Designing a minibinder against PTS sugar transporter subunit IIB

The target is subunit IIB of a PTS sugar transporter from Sporomusaceae, or possibly one domain of it. The site combines a largely hydrophobic helical surface with neighbouring loops and several charged side chains.

Target sequence: MSGIVLFRIDERLVHGQVVTAWLGHTQAEEIFVLDDATAQDSLLRSIVKMAVPPQVDVQIAAVEEAEELLAELEAEAKVMVVVKHPENARKILEQYRGAALEINMGNAGMAAGRNKLSSSVYLTETEVEELRRIESLGHAVYLQTVPGTERKSLSEALL

Starting binder, 64 residues: SELLEALRSVREMKAKNPSEKEFEEFVKREMPKIAAFIDSPEGREVAGELREVVEEYYREKAAQ

Modelled complex:
């Protein structure tokens, strides 16, 4: 038991109904928003805290602080982790010493150089390589935008 | 609506290229209008849009 009920990569962090649906689905009691820009800025912190339902505790921290925060989790914790990019997830997971996780590649928008993997996920080859590195560490990567919809493994999404 | 007008006014303020202090104070004054609707799907969507506008402002300032 890792205390992590969801580890999600989402370019929009805590945007809209998607994050609320995942919080409800997982019964998360706390959300860790691991993002350097948000952690360094009091205004961005305030906006993120405003956007998360009040019954869910919010922890905002830099990516480099993630190892210590995750290592301190109790087995009965119910934490949702959200990071912005595959690179951030890979950096955190290289330091992670817990049990193997399932990593939700949830959202990355259309942009130059990105290829479509699903309706909500567009990634460059470099970003896909970061996800493959996560898998080489023993974690499983899957694509699923919202709870209850079709779930694809990374290899299925790349076919 | 007051929710959508708050977001629009922040976008308009950003376009004036204000100082960080002016922008932060403006956003903080508008935030309660969005917070009043945070229990709704629409309010949560606008809160996410606000975060993105603020991030873009900081990127633009760093490029100056």
């Amino acid at each position: 038991m890792s205390g992590i009920v969801l580890f999600r990569i989402d370019e929009r962090l805590v945007h809209g109904q998607v994050v609320t649906a995942w919080l409800g689905h997982t019964q998360a009691e706390e959300i860790f928003v691991l993002d350097d820009a948000t952690a360094q800025d009091s205004l961005l912190r305030s906006i993120v805290k405003m956007a998360v339902p009040p019954q869910v505790d919010v922890q905002i921290a830099a990516v480099e602080e993630a190892e210590e925060l995750l290592a301190e989790l109790e087995a009965e914790a119910k934490v949702m982790v959200v990071v912005k990019h595959p690179e951030n997830a890979r950096k955190i997971l290289e330091q992670y010493r817990g049990a193997a996780l399932e990593i939700n590649m949830g959202n990355a928008g259309m942009a130059a150089g990105r290829n479509k993997l699903s309706s909500s996920v567009y990634l460059t080859e470099t970003e896909v390589e970061e996800l493959r590195r996560i898998e080489s560490l023993g974690h499983a990567v899957y694509l699923q935008t919202v709870p209850g919809t079709e779930r694809k493994s990374l290899s299925e999404a790349l076919l | 609506s007051e929710l959508l007008e708050a977001l629009r006014s922040v976008r308009e303020m950003k376009a004036k290229n204000p100082s960080e202090k002016e922008f932060e104070e403006f956003v903080k004054r508008e935030m309660p209008k969005i917070a009043a609707f945070i229990d709704s799907p629409e309010g949560r969507e606008v809160a996410g849009e606000l975060r993105e506008v603020v991030e873009e402002y900081y990127r633009e300032k760093a490029a100056q």

The target's Leu43, Leu44, Ile47, Met50 and Ala51 form the hydrophobic surface, and its Arg12 and His15 lie in a nearby loop. The binder faces them with its second and third helices. All structures and binding effects here are computed, with nothing measured experimentally.

1. What happens when the binder takes two mutations, valine 27 to tryptophan and glutamate 52 to leucine? Predicted affinity falls sharply. In the parent sequence, meaning the best design so far, Val27 in helix 2 rests on target Leu43, and Glu52 in helix 3 forms a salt bridge with target Arg12. The mutant cannot be placed reliably on the target. Added bulk or lost charge could be responsible, and neither mutation is kept.

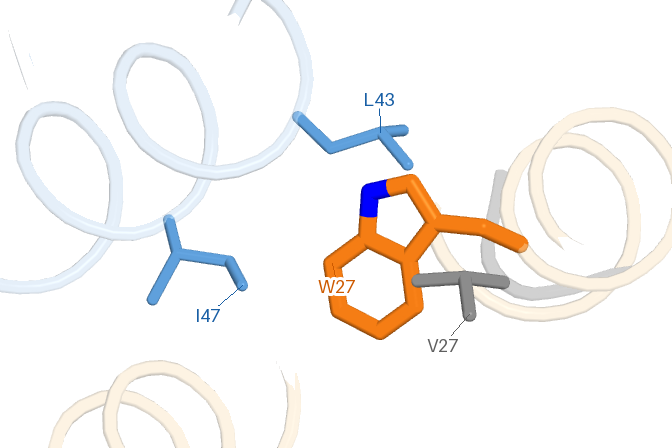
Valine 27 to tryptophan near target Leu43 and Ile47, with the old side chain gray, the new one orange and target residues blue. Each close-up shows one of several predicted models, with close polar atoms joined by dashes; the description keeps to bonds found in a majority of the models.

2. Does arginine 44 to asparagine, in helix 3, make a difference? Predicted affinity is about the same, so the parent sequence stays. Both side chains lie against target Gly16. Elsewhere, binder Glu49 loses its salt bridge to target Arg12 and its contact with target His15, which suggests that those interactions are dispensable.

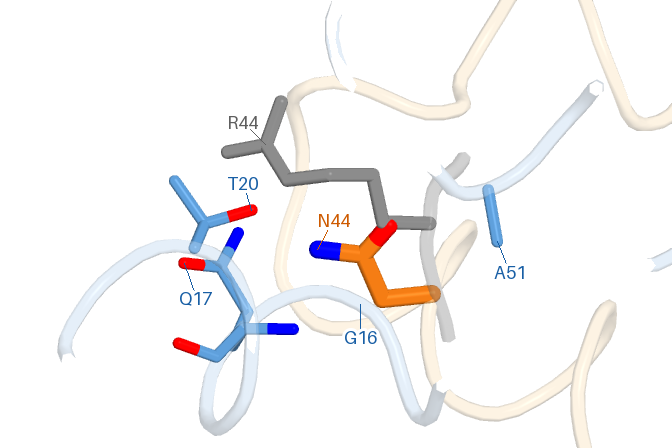
Arginine 44 to asparagine, with target Gly16, Gln17, Thr20 and Ala51.

3. How does leucine 50 to methionine fare? It is predicted to impair binding severely and is dropped. Binder Leu50, in helix 3, sits against target Ile47, which methionine only grazes. Other contacts shift too, with binder Arg44 moving from target Gly16 to Ala51 and Pro53. Both side chains are hydrophobic, so leucine's branched shape probably fits better than the flexible, unbranched methionine.

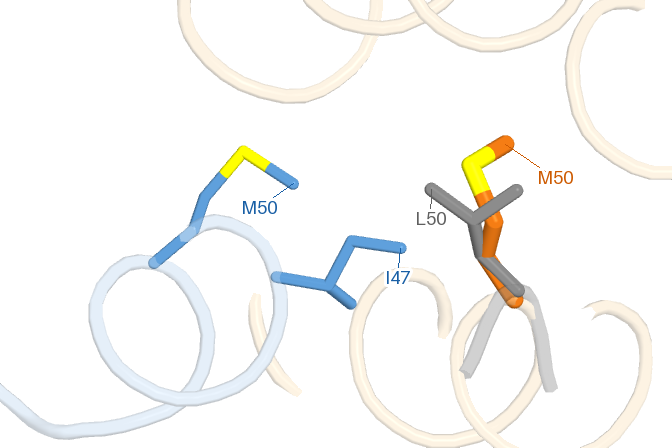
Leucine 50 to methionine beside target Ile47 and Met50.

4. What does glycine 48 to tyrosine do in helix 3? Predicted affinity decreases greatly, and glycine stays. Whereas glycine hardly reaches target His15, tyrosine contacts target Val14, His15, Gly16 and Ala51 and hydrogen-bonds to the backbone of that alanine. However, binder Glu24, Met31 and Ala35 lose contacts with the target helix. The ring may gain its own contacts by wedging helix 2 away.

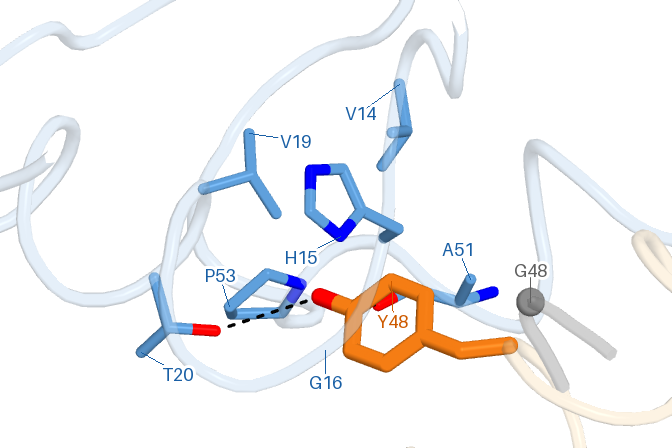
Glycine 48 to tyrosine among target residues including Val14, His15, Gly16 and Ala51.

5. What follows from changing glutamate 49 to tyrosine? A large fall in predicted affinity rules this mutant out. Binder Glu49, in helix 3, pairs with target Arg12 and touches target His15, while the mutant has no dependable bound arrangement. Mutant 2 loses the same interactions at no evident cost, so these contacts alone do not explain the result.

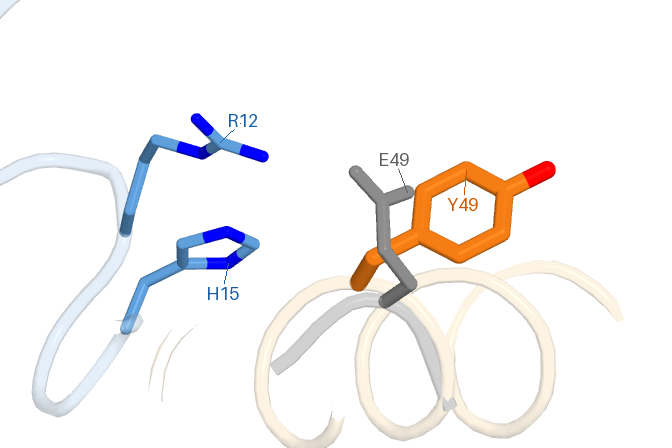
Glutamate 49 to tyrosine near target Arg12 and His15, with the mutant laid onto the earlier design's pose.

6. What is the effect of methionine 31 to tyrosine? The mutation is predicted to impair binding greatly and is not kept. From helix 2, binder Met31 lies across target Ser46, Ile47 and Met50. With tyrosine, no convincing complex emerges. A flexible chain can probably follow this helical surface in a way that a rigid ring cannot.

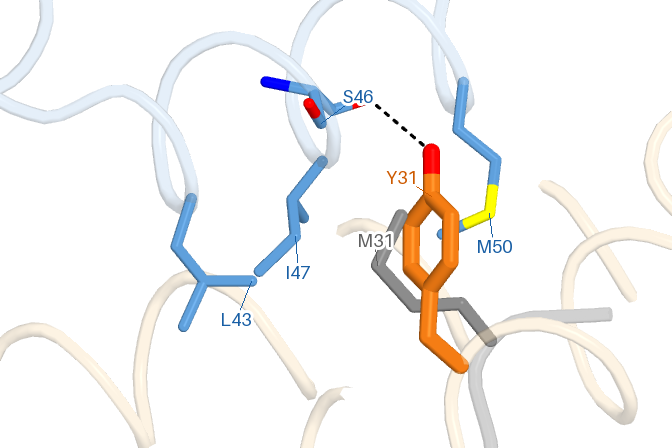
Methionine 31 to tyrosine, with target Leu43, Ser46, Ile47 and Met50.

7. How do isoleucine 38 to lysine and glycine 48 to alanine fare together? Predicted affinity rises, and both enter the parent sequence. In a binder loop, Lys38 largely gives up isoleucine's contacts with target Met50 and Ala51, while in helix 3, Ala48 settles against target His15. Binder Met31 gains target Leu43, which binder Glu24 leaves, and binder Arg44 gains target Ala51 and Val52. Alanine may fill a small gap and steady the helix, but the two contributions cannot be separated.

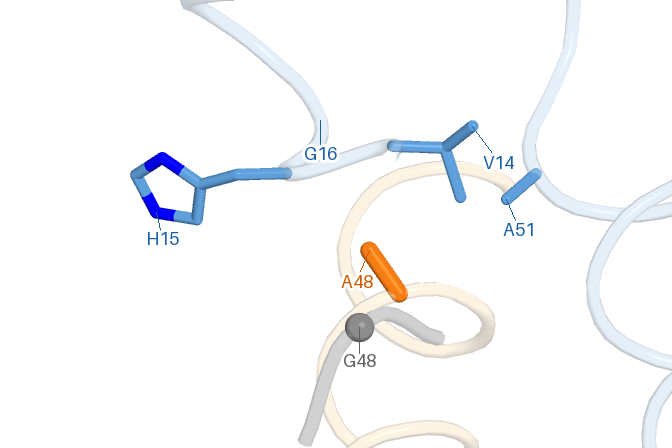
Glycine 48 to alanine beside target Val14, His15, Gly16 and Ala51.

8. What about aspartate 39 to threonine with glutamate 55 to glycine? Predicted affinity falls steeply, and both are discarded. Binder loop position 39 only brushes target Pro54 with either side chain. In helix 3, glycine removes Glu55's possible repulsion with target Asp35, but also its salt bridge to target Lys84. The bridge from binder Glu52 to target Arg12 goes too. Lost charge pairing and a looser helix are plausible causes, though neither mutation is tested alone.

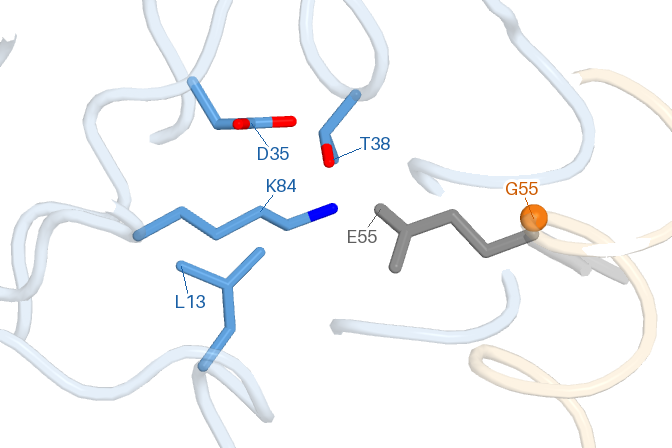
Glutamate 55 to glycine, with target Leu13, Asp35, Thr38 and Lys84.

9. Does serine 19 to proline, in a binder loop, change anything? It is predicted to improve binding and is carried forward. Neither residue makes lasting contact with the target. Elsewhere, binder Glu24 and Met31 regain target Leu43 and Ser46, respectively, while binder Val54 loses target Leu43. Proline may stiffen the loop and help position helix 2, but the contacts offer no direct explanation.

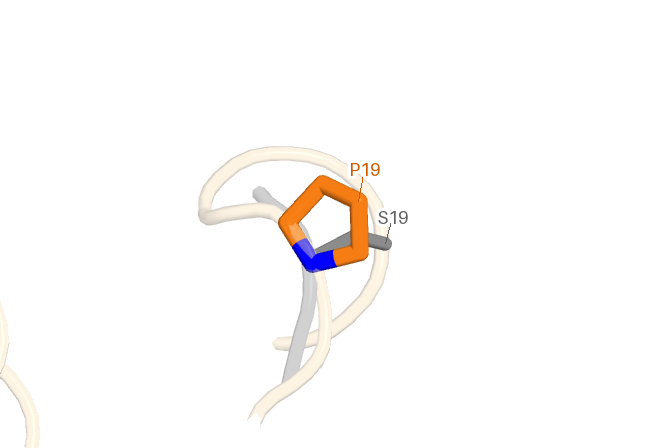
Serine 19 to proline, with the earlier binder laid onto the mutant's pose and no target residue close enough to draw.

10. What comes of glutamate 45 to histidine? Predicted affinity holds roughly steady, and the parent sequence is retained. At this stage binder Glu45, in helix 3, only skims target His15, Gly16 and Gln17. Histidine is similarly peripheral, so there seems to be little for this exchange to disturb.

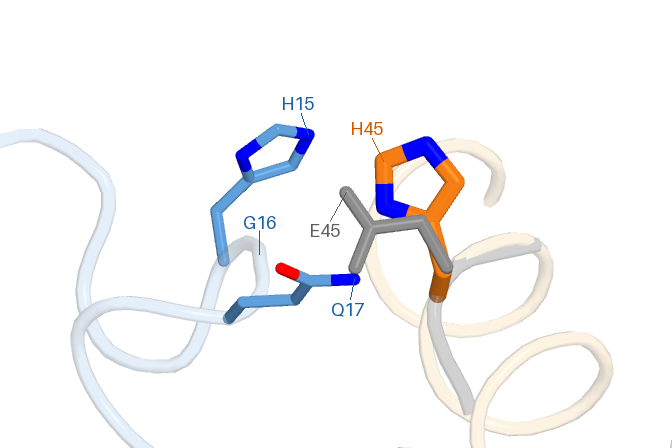
Glutamate 45 to histidine near target His15, Gly16 and Gln17.

11. How does the design respond to arginine 44 to tryptophan? Predicted affinity increases, and this mutant becomes the parent sequence. Binder Arg44 by now rests on target Ala51, Val52 and Pro53. Tryptophan keeps those contacts and extends to target Thr20 and Pro54, while binder Glu45 comes against target Gly16. The broad ring probably covers this mostly nonpolar patch better than arginine or the small asparagine tried earlier.

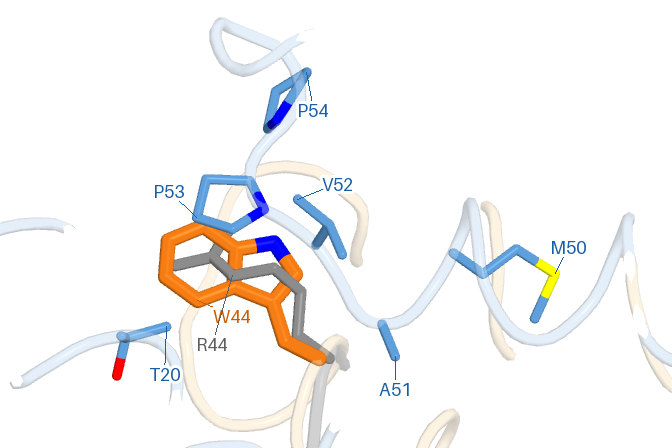
Arginine 44 to tryptophan, with target Thr20 and Met50 through Pro54.

12. What does methionine 31 to glycine do? It brings a large decrease in predicted affinity, so methionine stays. Binder Met31 spans target Leu43, Ser46, Ile47 and Met50, whereas glycine scarcely reaches the last of these. Binder Ile34 also loses target Met50, although binder Ala35 gains it. Together with the tyrosine mutant, this suggests that the position needs both hydrophobic bulk and an adaptable shape.

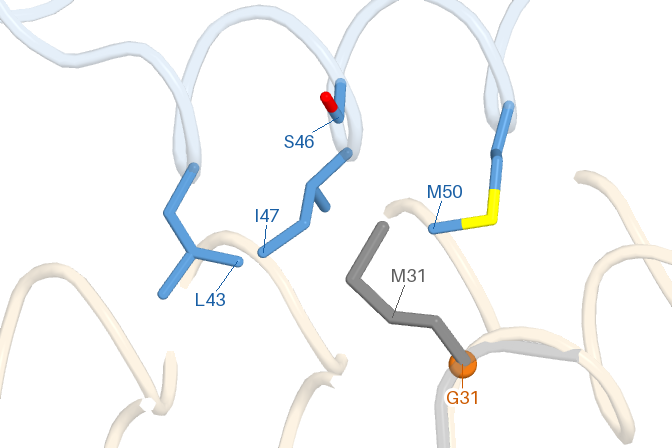
Methionine 31 to glycine facing target Leu43, Ser46, Ile47 and Met50.

13. What is the result of alanine 48 to leucine? This mutation is predicted to impair binding strongly and is set aside. Both residues touch target His15, so the contacts do not account for the difference. Since tyrosine also fares poorly here, the space beside the target loop may admit only a small side chain.

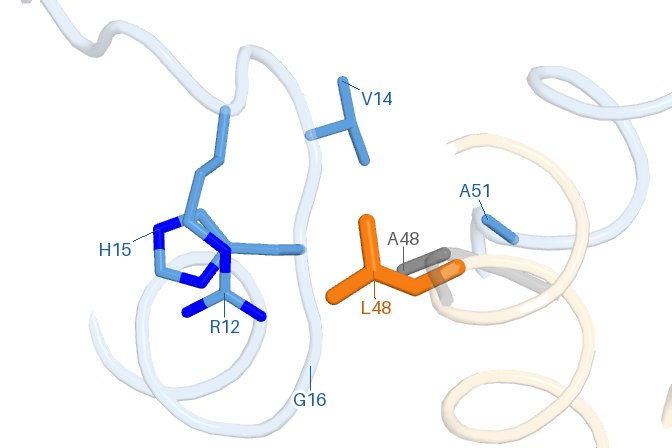
Alanine 48 to leucine, with target Arg12, Val14, His15, Gly16 and Ala51.

14. How does alanine 47 to leucine, in helix 3, turn out? Predicted affinity falls far below that of the parent sequence, which is kept. Either residue contacts target Met50 and Ala51, but the neighbours rearrange. Binder Trp44 trades target Pro54 for Val19, binder Ile34 loses target Met50, and binder Glu45 gains a salt bridge to target Arg12. The larger side chain may push a close-fitting surface out of register.

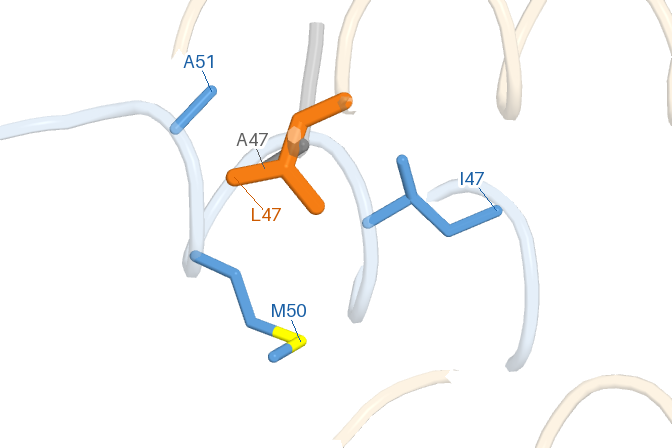
Alanine 47 to leucine beside target Ile47, Met50 and Ala51.

15. Does glutamate 45 to asparagine alter the prediction? Predicted affinity is essentially unchanged, and glutamate remains. Asparagine replaces contact with target Gly16 by a hydrogen bond to the backbone of target Gln17. As with histidine, the position appears to accept a different polar residue without a clear gain.

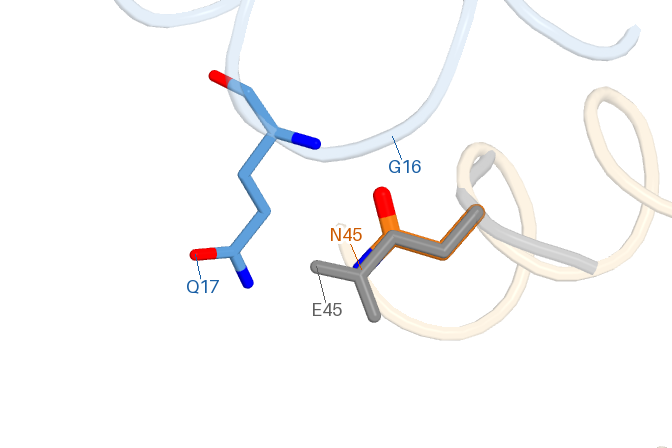
Glutamate 45 to asparagine next to target Gly16 and Gln17.

16. What happens with leucine 50 to methionine plus arginine 51 to isoleucine? The pair is predicted to impair binding severely, and neither is retained. Both original residues contact target Ile47 from helix 3. Binder Arg51 also touches target Leu13 and Val48 and hydrogen-bonds to the backbone of target Arg12, a bond that isoleucine's side chain cannot make. The mutant's placement is uncertain. Because the methionine mutation is already very costly alone, the share due to position 51 is unknown.

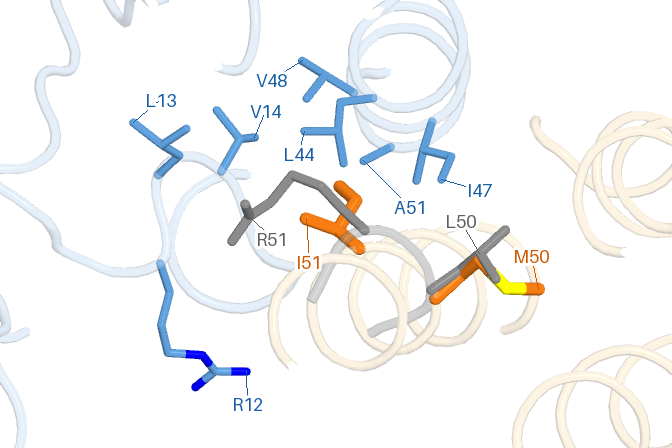
Arginine 51 to isoleucine and leucine 50 to methionine, with target residues including Arg12, Leu13, Ile47 and Val48.

17. Where does alanine 47 to tyrosine lead? Predicted affinity decreases sharply, leaving the parent sequence in place. Binder Ala47 nestles against target Met50 and Ala51, and no reliable binding geometry is found for the mutant. As with leucine, a lack of room is the likely reason.

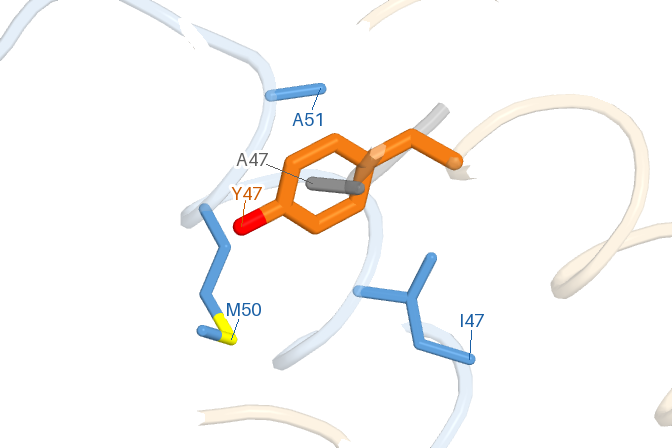
Alanine 47 to tyrosine near target Ile47, Met50 and Ala51.

18. What does tyrosine 58 to glutamate do in helix 3? Predicted affinity barely moves, and tyrosine is kept. Binder Tyr58 lies against target Asp41 and Leu44 and hydrogen-bonds to the aspartate. Glutamate gives up these contacts and puts a negative charge near target Asp41. Binder Glu24 is no longer close to that same charge, which may compensate, but the contacts do not fully explain the tolerance.

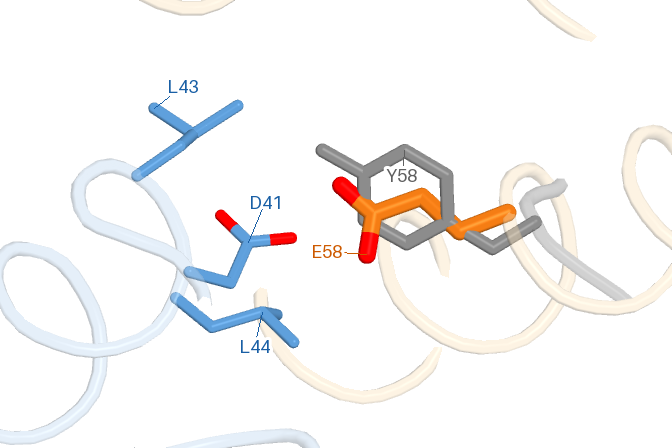
Tyrosine 58 to glutamate, with target Asp41, Leu43 and Leu44.

The best design overall is mutant 11, which carries serine 19 to proline, isoleucine 38 to lysine, arginine 44 to tryptophan and glycine 48 to alanine. It is predicted to bind far better than the starting design, and its interface is modelled with confidence.

Final sequence: SELLEALRSVREMKAKNPPEKEFEEFVKREMPKIAAFKDSPEGWEVAAELREVVEEYYREKAAQ

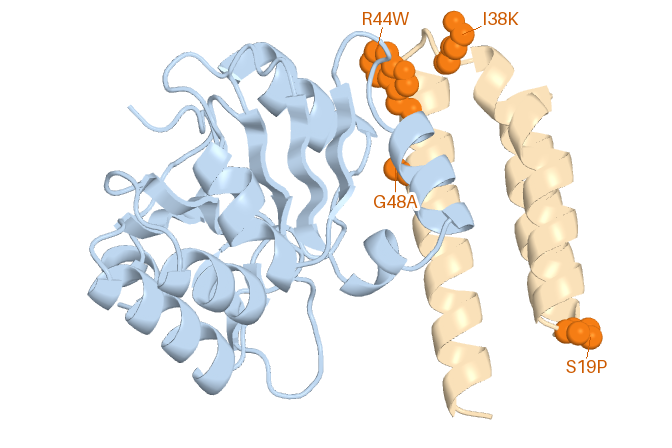
The whole final complex, with the target pale blue, the binder pale orange and side chains that differ from the start as orange spheres.

For this target, the predictions favor a closely fitted hydrophobic face over its Leu43, Leu44, Ile47, Met50 and Ala51. On the binder, that means flexible methionine at 31 and branched leucine at 50, alongside Val27, Ile34 and Val54. They also favor a broad aromatic residue at binder position 44, reaching target Thr20, Pro53 and Pro54, and small residues at binder positions 47 and 48. Binder Pro19 appears to help indirectly, while Lys38 is supported only in combination with Ala48.

Around this core, the favored design keeps binder Arg51 against the backbone of target Arg12, and pairs binder Glu52 and Glu55 with target Arg12 and Lys84, although none of these is tested alone. Binder positions 45 and 58 tolerate the polar replacements tried. In the binder, the predictions argue against leucine or tyrosine at 47 or 48, glycine or tyrosine at 31, tyrosine at 49 and methionine at 50, even where the new side chain adds contacts of its own.